Heavy and light chain edits against a DUF732 domain

Picture a tyrosine on a loop of the target, held between a proline and an arginine: a broad aromatic ring with a positive charge next door. It belongs to a DUF732 domain-containing protein from Mycolicibacterium anyangense, and the binder was an antibody Fv, a heavy and a light variable domain. Whatever is called a binding effect here is a computed prediction, and the structures were modelled too; nothing was measured.

Target sequence: MAVGLMLGFRAAPAEAVEAWECDIMMPAADRIETALNMVSPNGTPFYVAGQLRNALSPLYGLTAPTSVDLRIRSVLVAADIDNSDPYRPASPEQLATDLATARQDLAAVRADCAP

Starting design, heavy then light: VH: QVQLVQSGAEVKKPGSSVKVSCKASGGTFSNYPIGWVRQAPGQGLEWVGSVLANFGAANYARKFQGRVTITADKSSNIAYMELTSLRFEDTAVYYCARNIRGFEDPLLLFLLLDFGVWGQGTTVTVSS VL: QSALTQPPSASGSPGQSVTISCTGTYNNKTKATLFSWYQQHAGKVPKLMIFEDDVRPSGVPDRFSGSKSGNTASLTVSGLQAEDEADYYCSSGDFSEKAYVFGGGTKLTVL

Residues were numbered sequentially along each chain. The tyrosine was the target's Y87, with D85 and R88 close by. Beside that loop ran helices with a nonpolar strip (V68, I72, V75, L76) and charges around it: R71 and R73, D69 and D105. In the starting model, the long third loop of the heavy chain covered much of the strip, while the light chain reached P65, D69 and R88.

Trial 1. The edits were heavy I100→E and light F95→Y. I100, in the third heavy loop, had lain against the target's D85 and Y87; F95, in the third light loop, against T63 and V68. Once heavy I100→E / light F95→Y was introduced, the interaction between this binder and the target was predicted to weaken, and the starting design stood. E100 still met Y87, and Y95 hydrogen-bonded to the backbone of T63 but no longer rested on V68. One likely reason is that E100 put an acid near the acidic D85, though the pair was not separated.

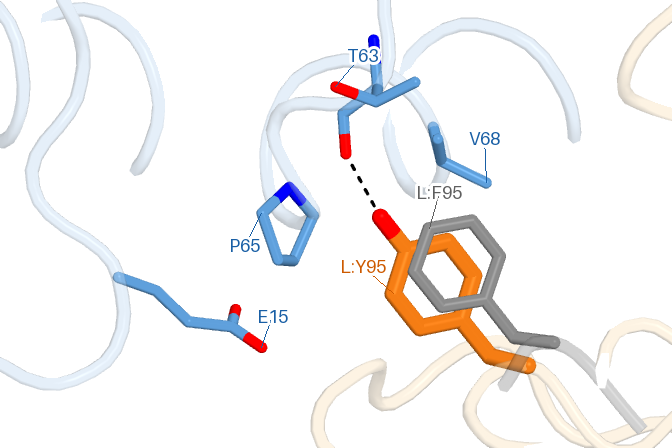
Close-up of light F95→Y, with the old side chain in gray, the new one in orange and the target's E15, T63, P65 and V68 in blue. Only one of the repeated predictions is pictured each time, with dashes for its possible hydrogen bonds; the text counts only contacts that most of the models share.

Trial 2. The edits were heavy A58→T and heavy L107→G. A58, in the second heavy loop, had no lasting contact; L107, in the third, sat on V68. Summary for heavy A58→T / L107→G: a large predicted setback, and neither edit was kept. T58 still touched nothing steadily, G107 only brushed G61, and heavy R101 and L112 lost their hold on V75. Glycine has no side chain to cover nonpolar V68, which probably mattered, although the edits came together.

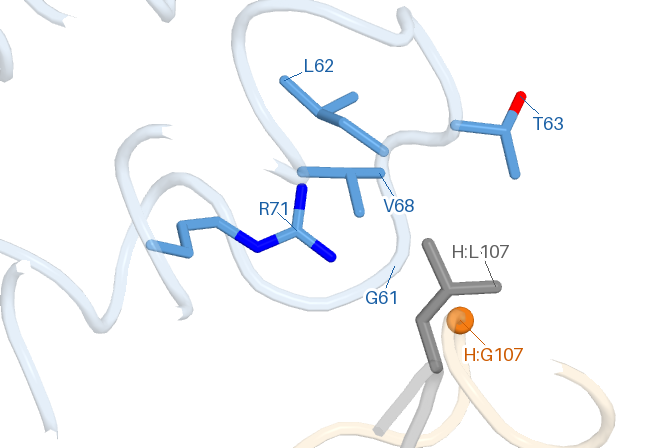
Close-up of heavy L107→G with the target's G61, L62, T63, V68 and R71.

Trial 3. The single edit was light F51→W. F51 is a framework residue, and its ring had rested on R88. For the binder in complex with the target, the light F51→W variant was predicted to be a strongly affinity-reducing change, so F51 stayed. The model could not place this variant reliably, so there were no new contacts to read. Tryptophan's greater bulk may have been hard to fit there.

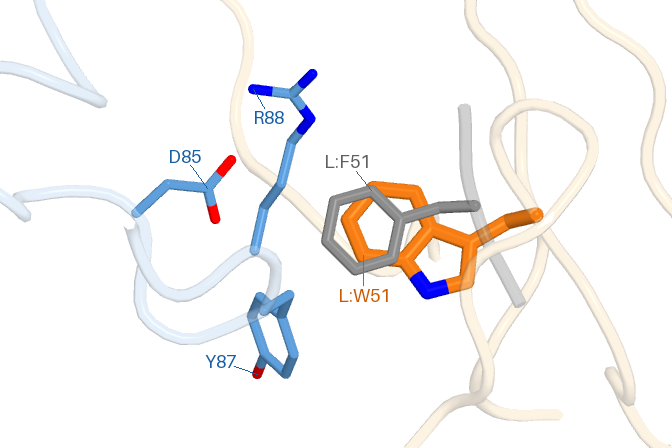
Close-up of light F51→W with the target's D85, Y87 and R88.

Trial 4. The edits were light A32→E and light K98→Q. A32, in the first light loop, had only grazed D69; K98, in the third, had no steady partner. Light A32→E / K98→Q appeared, in the prediction, to improve binding to the target, and both edits were carried forward. E32 formed a salt bridge with R73, touched D69, I72 and D105, and hydrogen-bonded to D69 through its backbone. Its charge probably suited R73, despite acidic D105 nearby. Q98 still touched nothing steadily, but its share was not isolated.

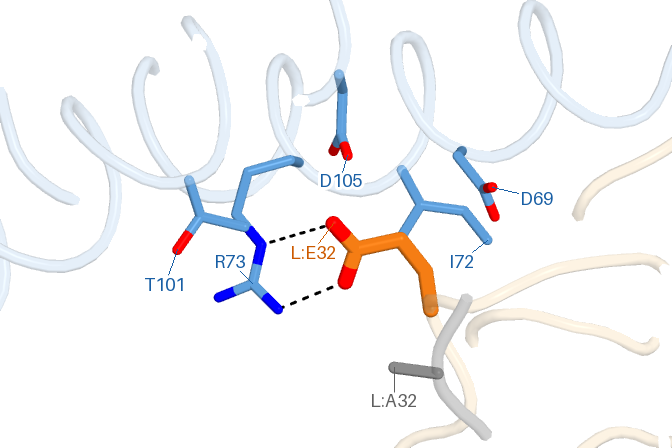
Close-up of light A32→E with the target's D69, I72, R73, T101 and D105.

Trial 5. The single edit was light K29→P, in the first light loop. In the best design so far, K29 merely skimmed A14 and P65. Light K29→P was predicted to render the binder, relative to the best design so far, more potent at binding the target, and it was carried forward. P29 now sat against P65. A compact nonpolar residue probably suited that proline better than a long charged one.

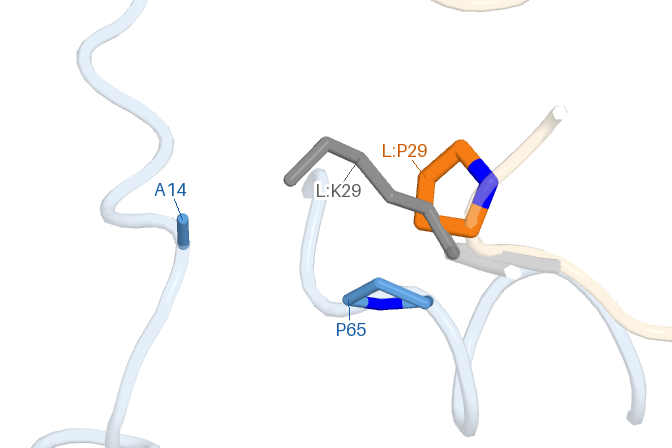
Close-up of light K29→P with the target's A14 and P65.

Trial 6. The single edit was heavy G116→Y, late in the third heavy loop, where G116 had lightly touched Y87. Once heavy G116→Y was introduced, the interaction between this binder and the target was predicted to persist essentially unaltered, and G116 was retained. Y116 laid its ring on Y87, but neighboring heavy V117 let go of the same residue. One contact may simply have replaced another.

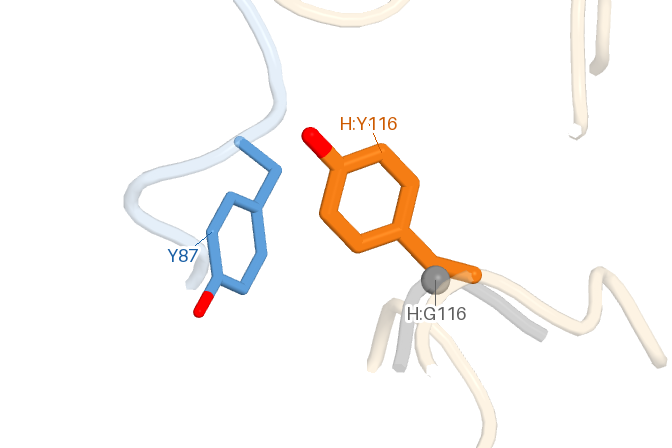
Close-up of heavy G116→Y with the target's Y87.

Trial 7. The edits were heavy I100→G, heavy G102→N and light T30→I. I100 had lain against D85 and Y87, G102 had just reached V75, and T30, in the first light loop, had covered P65 and V68. Summary for heavy I100→G / G102→N / light T30→I: a predicted improvement, and all three were carried forward. G100 now made a backbone hydrogen bond to Y87, as did heavy D114, while N102 brushed R53 and V75. I30 kept P65 and V68, where a more nonpolar side chain plausibly fit better. No single edit can claim the gain.

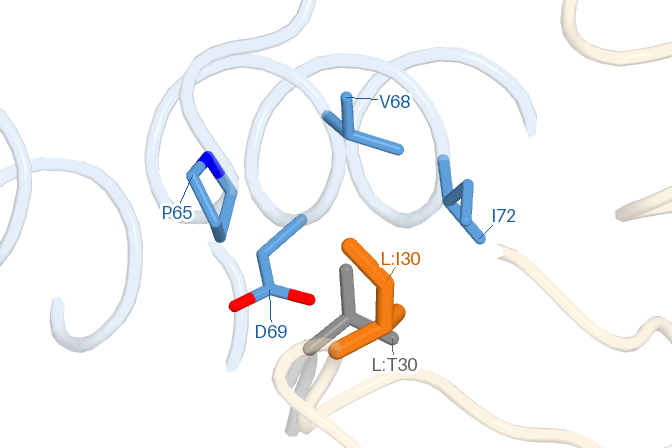
Close-up of light T30→I with the target's P65, V68, D69 and I72.

Trial 8. The edits were heavy E104→Q and light E32→D. E104, in the third heavy loop, had rested on Y60; E32 had its salt bridge with R73 and its contacts with D69, I72 and D105. For the binder in complex with the target, the heavy E104→Q / light E32→D variant was predicted to be an affinity-reducing change, and neither edit was kept. Q104 stayed on Y60. D32 kept the salt bridge but lost its packing against R73 and D105. Its shorter side chain may explain part of the loss, but the edits were not tested apart.

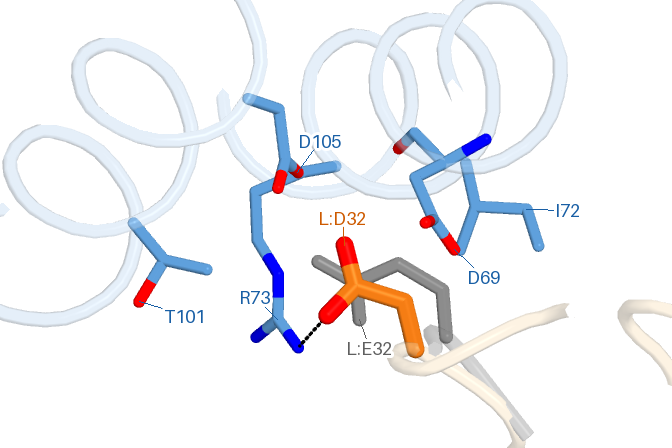
Close-up of light E32→D with the target's D69, I72, R73, T101 and D105.

Trial 9. The edits were heavy G100→L, heavy D105→F and light E32→Y. G100 had its backbone hydrogen bond to Y87, D105 had a salt bridge with R71 and sat on Y60, and E32 was paired with R73. Heavy G100→L / D105→F / light E32→Y appeared, in the prediction, to impair binding to the target severely, and all three were dropped. No trustworthy placement emerged, so contacts cannot explain the result. Two acids facing arginines had become uncharged rings, a plausible cost.

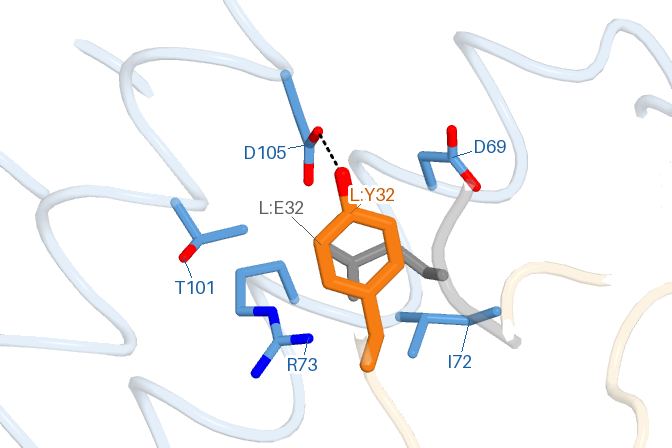
Close-up of light E32→Y with the target's D69, I72, R73, T101 and D105.

Trial 10. The edits were heavy R98→I, light E32→H and light V55→G. R98 had barely met P86 and Y87, E32 was bridged to R73, and V55, in the second light loop, had rested on R88. Heavy R98→I / light E32→H / V55→G was predicted to render the binder, relative to the best design so far, about equally potent at binding the target; none was carried forward. H32 hydrogen-bonded to both R73 and D105, while G55 hardly reached R88. Histidine's polarity may have let it serve both charged neighbors.

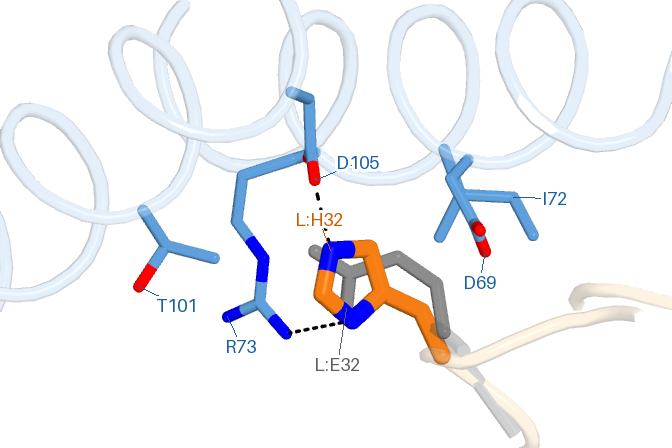
Close-up of light E32→H with the target's D69, I72, R73, T101 and D105.

Trial 11. The edits were light E32→K and light F51→Y. E32 held R73, and F51 now lay across Y87 and R88. Once light E32→K / F51→Y was introduced, the interaction between this binder and the target was predicted to persist much as before, and the best design so far stood. K32 formed a salt bridge with D105 instead of R73; Y51 kept Y87 and hydrogen-bonded to D85. Reversing the charge at 32 probably just exchanged one partner for another.

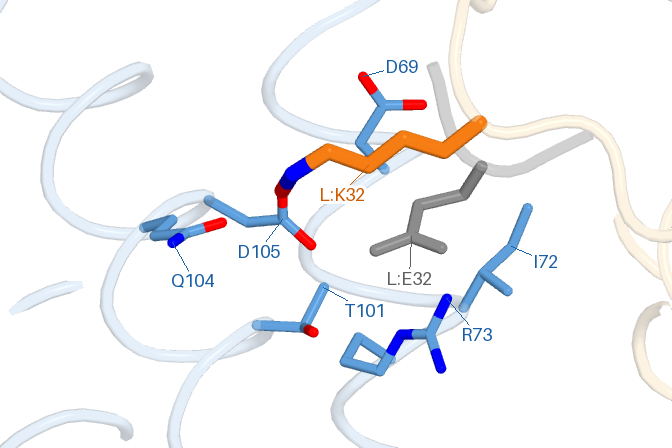
Close-up of light E32→K with the target's D69, I72, R73, T101, Q104 and D105.

Trial 12. The single edit was heavy L107→M, at the residue covering V68. Summary for heavy L107→M: a neutral change, by prediction, and L107 was retained. M107 kept V68 and also reached F9 and T63. Both side chains are nonpolar and fairly large, which probably explains the tolerance; the added contacts brought no predicted gain.

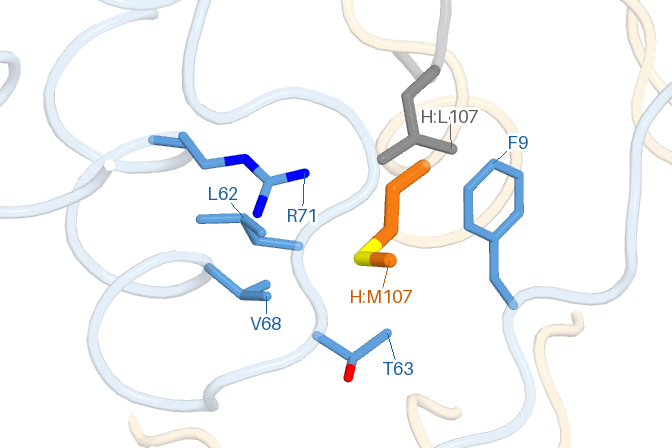
Close-up of heavy L107→M with the target's F9, L62, T63, V68 and R71.

Trial 13. The edits were heavy G100→I and light E32→R. G100 had its backbone hydrogen bond to Y87, and E32 its salt bridge with R73. For the binder in complex with the target, the heavy G100→I / light E32→R variant was predicted to be an affinity-reducing change, and neither edit was kept. I100 sat on Y87 without that hydrogen bond, and heavy D114 lost Y87 altogether. R32 bridged to D105 but stood near R73, whose like charge may have counted against it. The two effects were not separated.

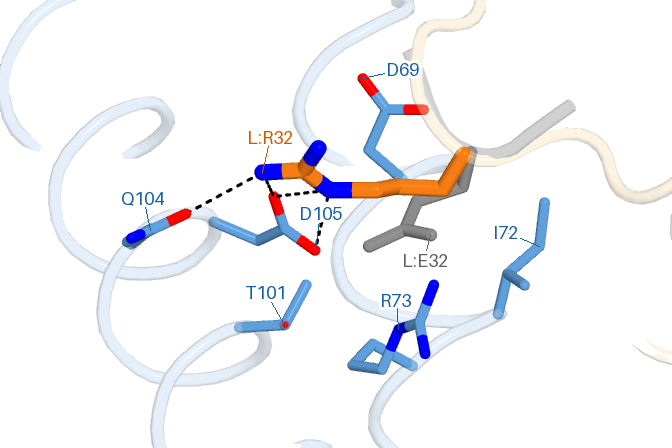
Close-up of light E32→R with the target's D69, I72, R73, T101, Q104 and D105.

Trial 14. The single edit was heavy D105→V. D105 had its salt bridge with R71 and rested on Y60. Heavy D105→V appeared, in the prediction, to impair binding to the target badly, and D105 stayed. The binder shifted on the target: V105 moved onto R53, and contacts from heavy G100, F103 and L107 to Y87, V75 and V68 were lost. Valine carries no charge to answer R71, the likeliest root of the trouble.

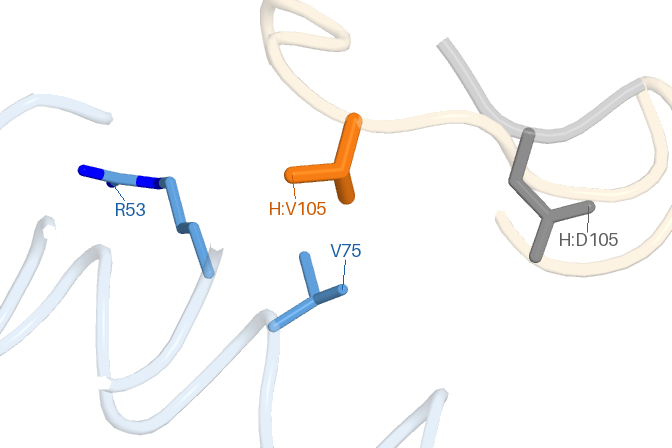
Close-up of heavy D105→V, the old binder laid onto the new pose, with the target's R53 and V75.

Trial 15. The edits were heavy D105→E and light F95→L. D105 held R71 and Y60; F95 now touched T63. Heavy D105→E / light F95→L was predicted to render the binder, relative to the best design so far, far less potent at binding the target, and neither edit was kept. E105 preserved both of the old contacts, whereas L95 only skimmed T63 and V68. The missing aromatic ring at 95 is a suspect, not a proven cause.

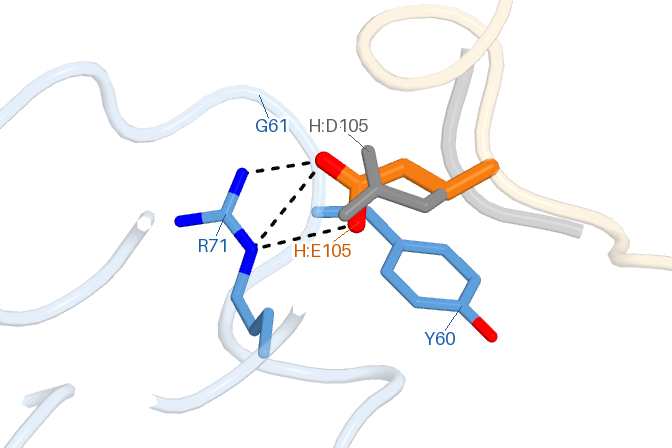
Close-up of heavy D105→E with the target's Y60, G61 and R71.

Trial 16. The edits were heavy D105→E and heavy G116→P. D105 had the same two partners, and G116 made a backbone hydrogen bond to Y87. Once heavy D105→E / G116→P was introduced, the interaction between this binder and the target was predicted to hold about level, and neither edit was carried forward. E105 again kept R71 and Y60, probably because it has the same charge as aspartate, and P116 lay on Y87. Yet the binder shifted and lost several contacts, so the contacts do not fully explain the level result.

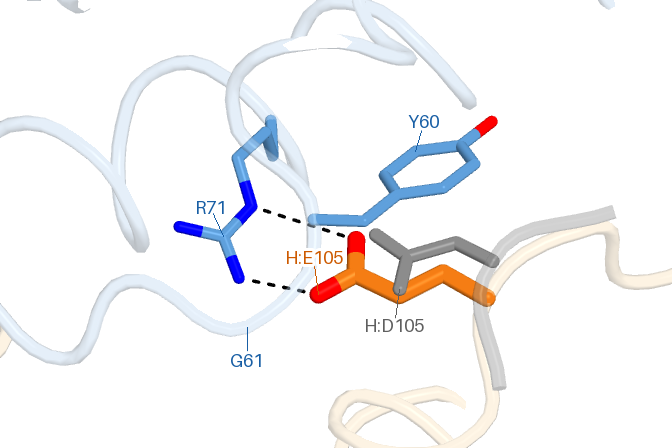
Close-up of heavy D105→E with the target's Y60, G61 and R71.

The best design overall was the one reached in trial 7, predicted to bind far better than the start. It carried heavy I100→G and G102→N, and light K29→P, T30→I, A32→E and K98→Q.

Final design, heavy then light: VH: QVQLVQSGAEVKKPGSSVKVSCKASGGTFSNYPIGWVRQAPGQGLEWVGSVLANFGAANYARKFQGRVTITADKSSNIAYMELTSLRFEDTAVYYCARNGRNFEDPLLLFLLLDFGVWGQGTTVTVSS VL: QSALTQPPSASGSPGQSVTISCTGTYNNPIKETLFSWYQQHAGKVPKLMIFEDDVRPSGVPDRFSGSKSGNTASLTVSGLQAEDEADYYCSSGDFSEQAYVFGGGTKLTVL

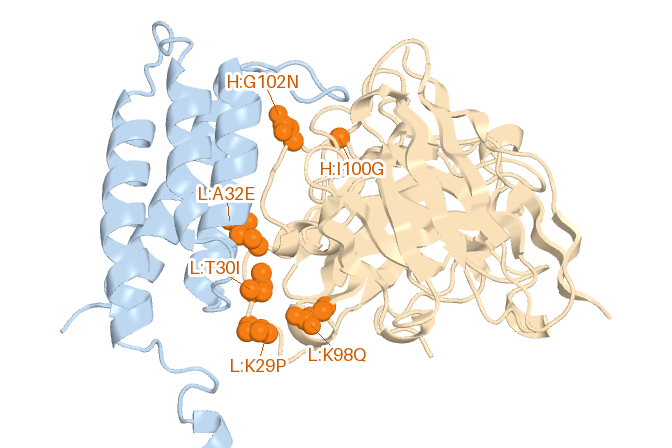
The whole final complex, with the target in pale blue, the binder in pale orange and the side chains that differ from the start as orange spheres.

So what did this target want from a binder, as far as the predictions go? At heavy 105 they favored an acid facing R71: valine alone was very costly, while glutamate kept the salt bridge but came out level in one pair and far worse in another. At heavy 107 they favored a sizable nonpolar side chain over V68; methionine matched leucine, and glycine fared badly in a pair. Heavy 100, beside Y87, did best as glycine, with isoleucine, leucine and glutamate all in weaker combinations, though never tested alone. Heavy 116 tolerated change.

On the light chain, proline at 29 was a clear gain against P65, and isoleucine at 30 arrived in a winning set. Position 32 sat between R73 and the acids D69 and D105. Glutamate was the choice kept, histidine and lysine held level in combinations, and aspartate, arginine and tyrosine appeared only in losing ones. Position 51 favored phenylalanine, with tyrosine tolerated in a pair and tryptophan to be avoided. Phenylalanine at 95 was best left alone, since both replacements came in losing pairs. In short, the predictions favored nonpolar cover for the helix strip, an acid for R71, and a close, uncrowded fit around Y87.